The target was a type II toxin-antitoxin system RelE/ParE family toxin from Runella, possibly just one domain of it.

Target sequence: MAKARLTKEAREDLENIFFELSEYSDAYAKDWTDDFFHQMELLEKFPHLGKIVAKMQMKSLREILVGKYNVTYAVSEEDILVLAIRHSSLK

Starting nanobody (the binder), numbered sequentially along the chain: DVQLVESGGGVVQPGGSLRLSCVASGYPLSVFLVGWYRQAPGKEREKVAHILSSGSAYYADSAKGRFTISRDESKNTVYLQMNSLRPEDTAAYYCRALDFLTAESYWGQGTLVTVSS

A model of the two together, with the target as the first chain:
Amino acid sequence: MAKARLTKEAREDLENIFFELSEYSDAYAKDWTDDFFHQMELLEKFPHLGKIVAKMQMKSLREILVGKYNVTYAVSEEDILVLAIRHSSLK
Amino acid sequence: DVQLVESGGGVVQPGGSLRLSCVASGYPLSVFLVGWYRQAPGKEREKVAHILSSGSAYYADSAKGRFTISRDESKNTVYLQMNSLRPEDTAAYYCRALDFLTAESYWGQGTLVTVSS
Repeated sequence: MAKARLTKEAREDLENIFFELSEYSDAYAKDWTDDFFHQMELLEKFPHLGKIVAKMQMKSLREILVGKYNVTYAVSEEDILVLAIRHSSLK
Repeated sequence: DVQLVESGGGVVQPGGSLRLSCVASGYPLSVFLVGWYRQAPGKEREKVAHILSSGSAYYADSAKGRFTISRDESKNTVYLQMNSLRPEDTAAYYCRALDFLTAESYWGQGTLVTVSS
């Protein structure tokens, strides 16, 4: 079973998103964050769940949606590494 | 129980400086996401700065270049250094500690900053 980890940059993305959402609603911020970690648990069971990213140089690079945020991650045999979490309207 | 106490507010002339402190008791402040907010009379509360668990700091446009948020873990304190103060910085300033794991917010009672000649 794969283990999911976040890079420093992805951890900062997550914390900034949490700060931003909590400006509108503590309850929504919690709901989104709970969903994010539920999706991480799903990725640990199903590492290839996310769609392949258009950059084909990295065959294991994948993406899922959590709410309005794209979660970009890399897959190895034993590890899932979350690289970035960005609002889907940003590129 | 987490309690936050702000201090360092006061009356200062334009161009002056103040350092606000937010001291936490009950838990290490380093386990929280911490922000400084302000509310001027008749206006909505706005965030002026925040600091992440990594120590990375972020600022509102109105604060960039003039304000610095920092953390001193040994004193369980987060600071807001305010330089080049302007009359429009006059507000009640609040510290907010945000527990990422529980989504609980803790607010201090505020400290008043008045910038006037």

All structures and binding outcomes here came from computation, not experiment.

## Step 1: positions 96, 98, 103

Three binder mutations were made in CDR3: R to L at position 96, L to F at 98 and A to G at 103. Predicted affinity decreased sharply, so the starting design remained the reference. Its R96 had bonded to target S22 and D26, while L98 and A103 lay against target F18. The variant could not be placed reliably, leaving the cause unclear.

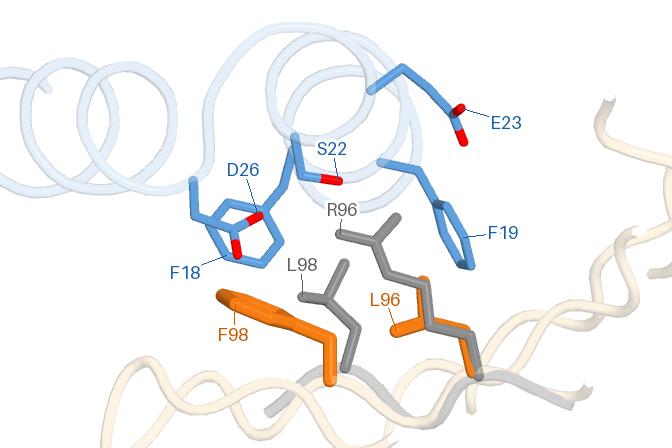
Positions 96 (R to L) and 98 (L to F), overlaid on the earlier pose by target F18, F19 and D26, with old side chains gray, new ones orange and target residues blue. In every panel, a dashed line is a polar contact in that particular model; only those that persist from model to model count as bonds in the text.

## Step 2: positions 33, 98

With L to A at position 33 (CDR1) and L to F at 98, the modelled interface improved, and this became the reference. A33 still touched target E15 and F19. F98 met target F18 and T33, where leucine had met F18, F19 and S22. Binder Y37 lost target E23, but binder S53 and F100 reached target R11. The smaller alanine may have let the ring settle, though neither mutation was tested alone.

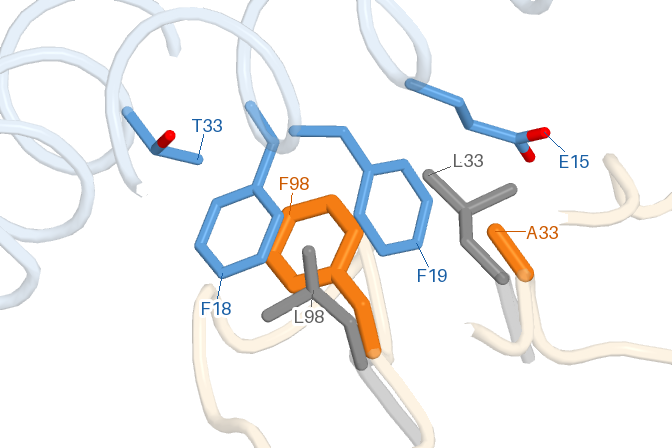
Positions 33 (L to A) and 98 (L to F), overlaid on the new pose by target E15, F18, F19 and T33.

## Step 3: positions 54, 98

S to N at position 54 (CDR2) and F to W at 98 were predicted to be harmful. N54 preserved the hydrogen bond to target E12, although binder S56 lost its own. W98 kept target F18 but traded T33 for L14 and E15, so the larger ring may have fitted less well.

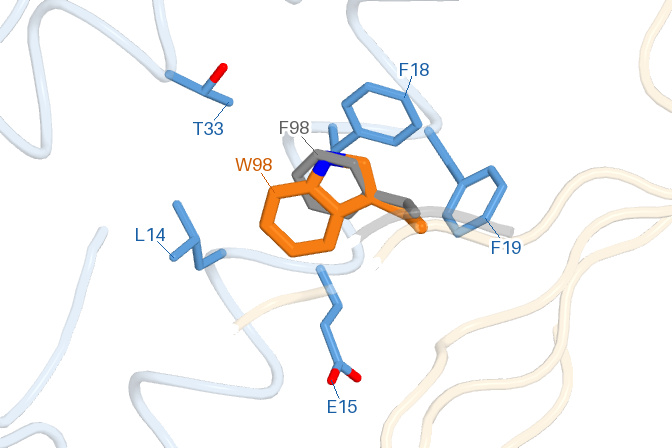
F to W at position 98, with target L14, E15, F18 and T33.

## Step 4: positions 50, 52

H to N at position 50 and L to N at 52, both in CDR2, gave what was expected to be a much weaker binder. H50 had hydrogen-bonded to target N16 and rested on F19, while L52 covered target E12, E15 and N16. No dependable pose emerged; small amides probably could not replace that packing.

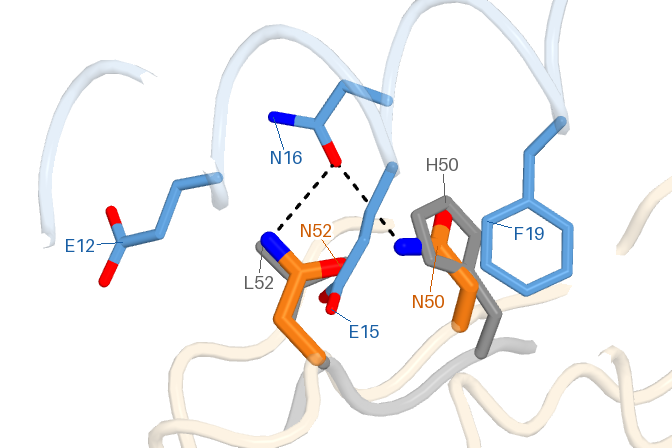
H to N at position 50 and L to N at 52, with target E12, E15, N16 and F19.

## Step 5: positions 53, 98

After S to N at position 53 (CDR2) and F to K at 98, the modelled interface deteriorated severely. S53 had hydrogen-bonded to target R11 and E15. The new pose was uncertain, but losing that hydroxyl and putting a charge beside target F18 were both plausible costs.

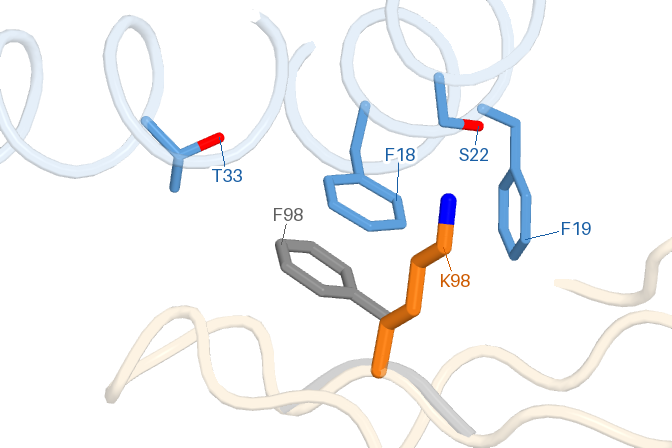
F to K at position 98, overlaid on the earlier pose by target F18 and T33.

## Step 6: positions 53, 98, 100

S to A at position 53, F to L at 98 and F to R at 100 (CDR3) were predicted to be strongly deleterious. A53 retained only the backbone bond to target E15, and L98 touched only target F18. R100 formed a salt bridge with target E15 but gave up the phenylalanine's contacts with R11, L14 and F37. One ion pair apparently could not repay these losses.

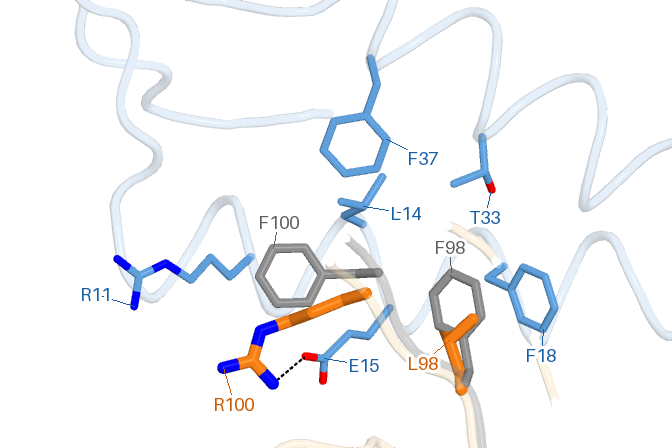
F to L at position 98 and F to R at 100, with target L14, E15, F18 and F37.

## Step 7: positions 33, 100

The mutations were A to T at position 33 and F to V at 100. Predicted affinity fell steeply. T33 in the binder hydrogen-bonded to target E15 and kept F19. V100 touched target L14 and E15 but not R11 or F37, suggesting that valine lacked the ring's reach.

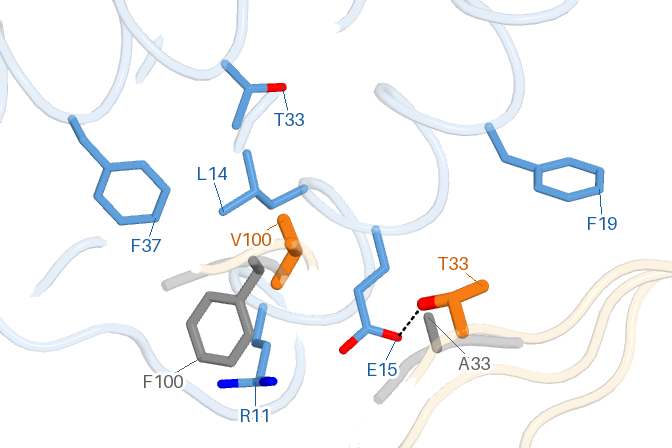
A to T at position 33 and F to V at 100, with target R11, L14, E15 and F37.

## Step 8: positions 34, 52

V to I at position 34 (CDR1) and L to I at 52 yielded a design expected to bind more weakly. Either residue at 34 only grazed target F19. I52 kept target E12 and E15 but lost N16, perhaps because isoleucine branches nearer the backbone. The salt bridge from binder E104 to target K30 also disappeared.

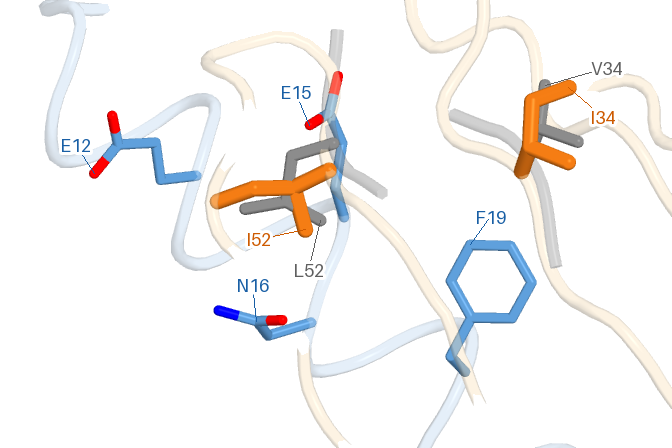
V to I at position 34 and L to I at 52, with target E12, E15, N16 and F19.

## Step 9: positions 33, 58

A to Y at position 33 and Y to L at 58 (CDR2) were predicted to be very harmful. No trustworthy pose was found. Tyrosine may have crowded target E15 and F19, and leucine could not supply the hydrogen bond that Y58 had made to target N16.

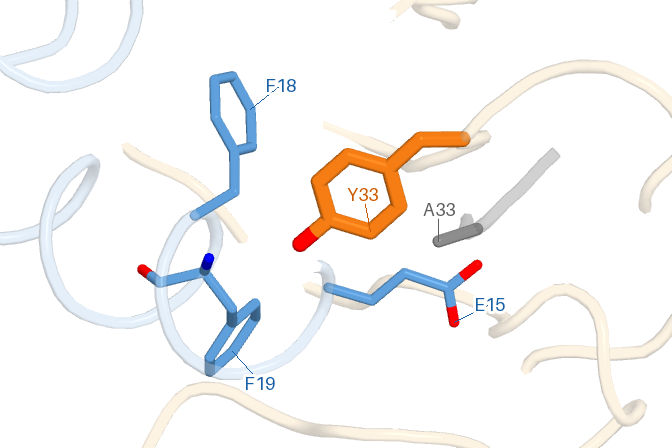
A to Y at position 33, with target E15, F18 and F19.

## Step 10: positions 96, 101

R to L at position 96 and L to M at 101 (CDR3) increased predicted affinity and were carried into a new reference. L96 gave up arginine's bonds to target S22 and D26 and nestled against F18 and F19. Binder Y37 gained contacts with target F19 and S22, including a hydrogen bond to the F19 backbone. Neither residue at 101 touched the target consistently, so a nonpolar fit at 96 was the likelier, though unproven, cause.

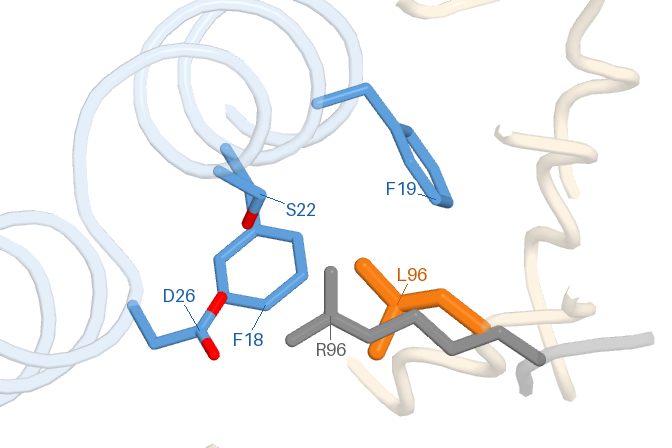
R to L at position 96, with target F18, F19, S22 and D26.

## Step 11: positions 33, 100

A to F at position 33 and F to E at 100 made the modelled interface deteriorate greatly. F33 added target L14 and F18 to alanine's contacts, and E100 paired with target R11 but left L6 and L14. Binder Y37 lost its bond to the target F19 backbone, hinting that the new contacts came with a less favorable seating.

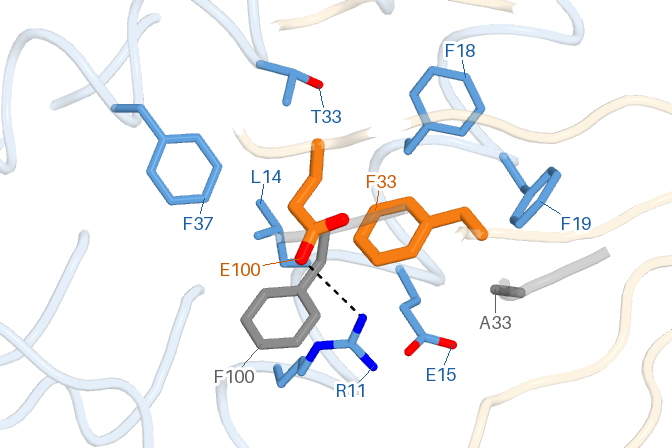
A to F at position 33 and F to E at 100, with target R11, L14, F18 and F19.

## Step 12: positions 35, 58, 96

This step combined G to N at position 35 (CDR1), Y to R at 58 and L to G at 96. A far weaker binder was expected, and its pose was unresolved. Glycine removed the side chain that had met target F18 and F19, probably leaving a gap. G35 had skimmed target F19 and Y58 had leaned on N16, so those mutations may also have mattered.

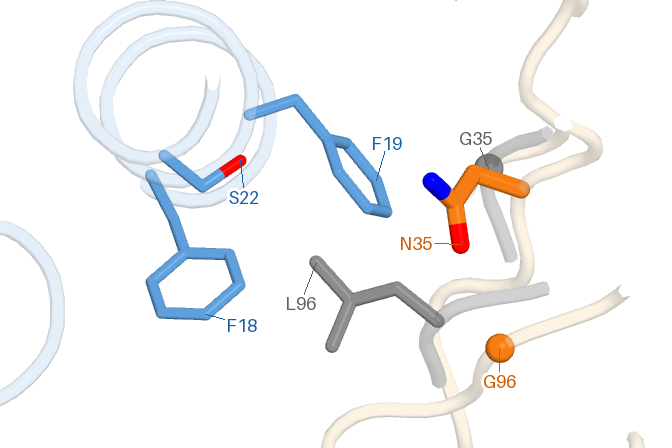
G to N at position 35 and L to G at 96, with target F18, F19 and S22.

## Step 13: positions 35, 53

G to Q at position 35 and S to F at 53 were predicted to be highly deleterious. Without a reliable pose, the reasons were tentative: glutamine may have lacked room near target F19, and phenylalanine had no hydroxyl to offer target E15.

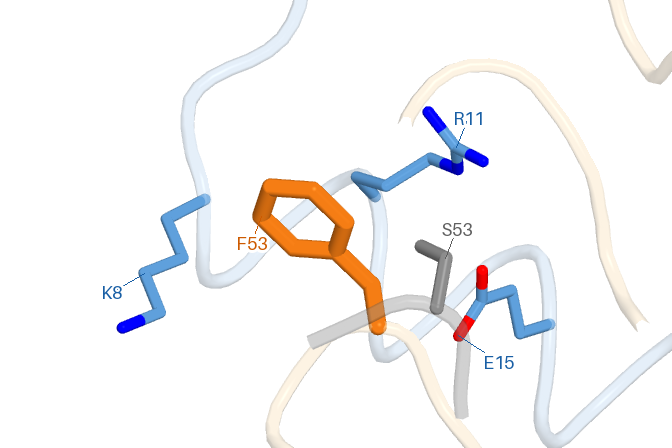
S to F at position 53, with target K8, R11 and E15.

## Step 14: positions 56, 96

Following S to T at position 56 (CDR2) and L to F at 96, predicted affinity dropped considerably. Like serine, T56 only brushed target E12. F96 touched target F18 and F19 as leucine had, but binder Y37 lost its hold on F19 and S22. The ring may have displaced it.

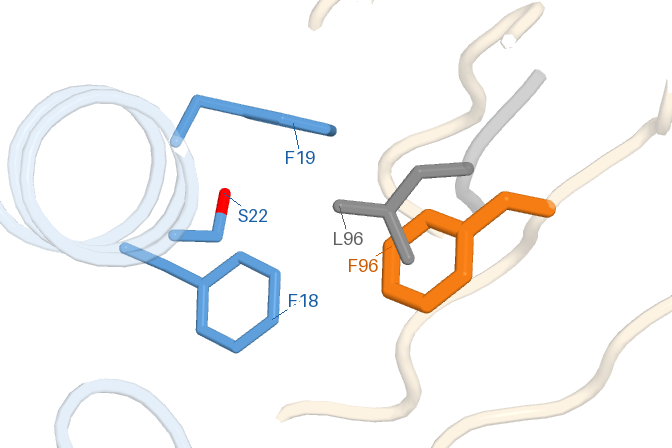
L to F at position 96, with target F18, F19 and S22.

## Step 15: positions 31, 32, 103

V to I at position 31 and F to Y at 32, both in CDR1, came with A to G at 103. Together they were predicted to be beneficial, and the variant became the reference. Positions 31 and 32 made no lasting target contact, and G103 merely skirted target T33 and F37, where alanine had rested on F37. Binder F98 gained target L14, while F100 exchanged it for E15. These small shifts did not clearly explain the gain.

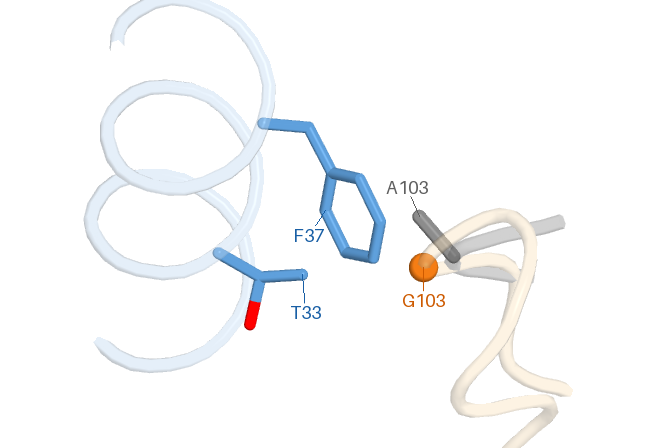
A to G at position 103, with target T33 and F37.

## Step 16: positions 33, 53

With A to I at position 33 and S to T at 53, the modelled interface deteriorated badly, and no firm pose resulted. Both old residues had met target E15, where branched replacements may have been too bulky, even though threonine kept a hydroxyl.

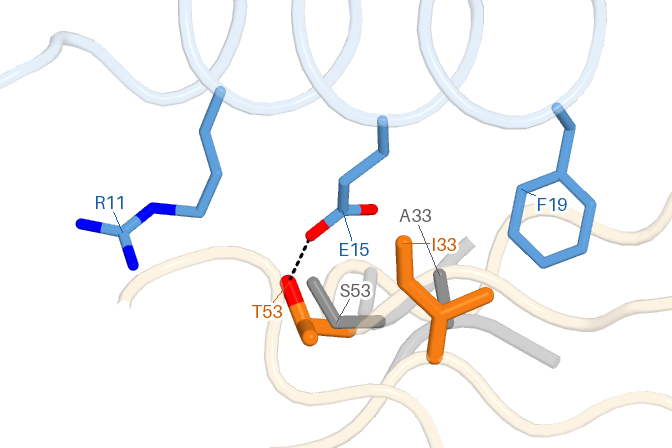
A to I at position 33 and S to T at 53, with target R11, E15 and F19.

## Step 17: positions 33, 100

A to K at position 33 and F to N at 100 were predicted to do substantial harm. K33 touched target E15 and F19 without forming a salt bridge. N100 kept target R11 and E15 and added hydrogen bonds to both. The contacts did not explain the decline; shielding polar groups from water may have cost more than the bonds returned.

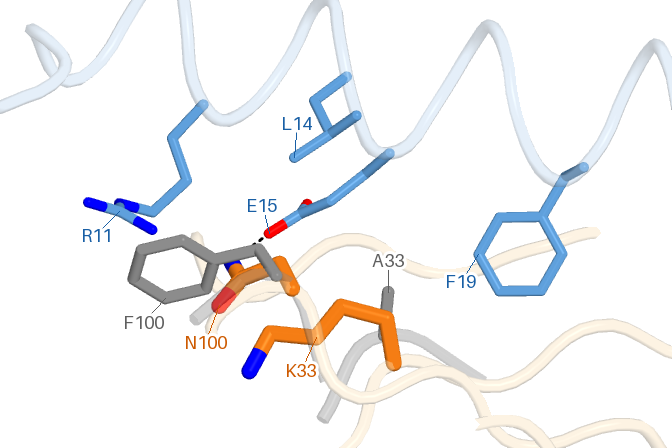
A to K at position 33 and F to N at 100, with target R11, E15 and F19.

## What the predictions favored

The best design was the step 15 variant, with a confidently modelled interface and much higher predicted affinity than the start: DVQLVESGGGVVQPGGSLRLSCVASGYPLSIYAVGWYRQAPGKEREKVAHILSSGSAYYADSAKGRFTISRDESKNTVYLQMNSLRPEDTAAYYCLAFDFMTGESYWGQGTLVTVSS

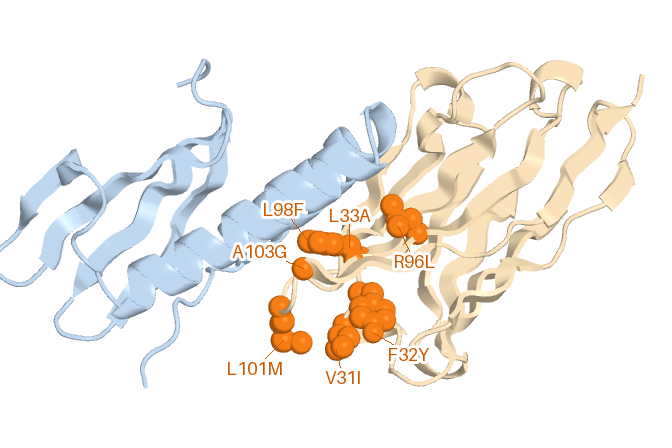
The final complex, with the target pale blue, the binder pale orange and side chains differing from the start as orange spheres.

It carried I31, Y32, A33, L96, F98, M101 and G103. These included all three mutations from step 1, so their predicted effect depended on the rest of the binder.

The predictions favored nonpolar packing around target F18 and F19: leucine at binder position 96, phenylalanine at 98 and a small alanine at 33, supported by framework Y37. They also favored F100 against target R11 and E15. In CDR2, H50 bonded to target N16, S53 to E15 and S54 to E12, while L52 and Y58 supplied packing. Framework K47 and W107 reached target E23 and D26.

Mutations always came in groups, so the warnings are inferences. The predictions argued against enlarging binder A33, G35 or S53, putting an aromatic ring or glycine at 96, replacing H50, L52, Y58 or F98, and trading the ring at 100 for a smaller, polar or charged side chain, even one that gained a bond.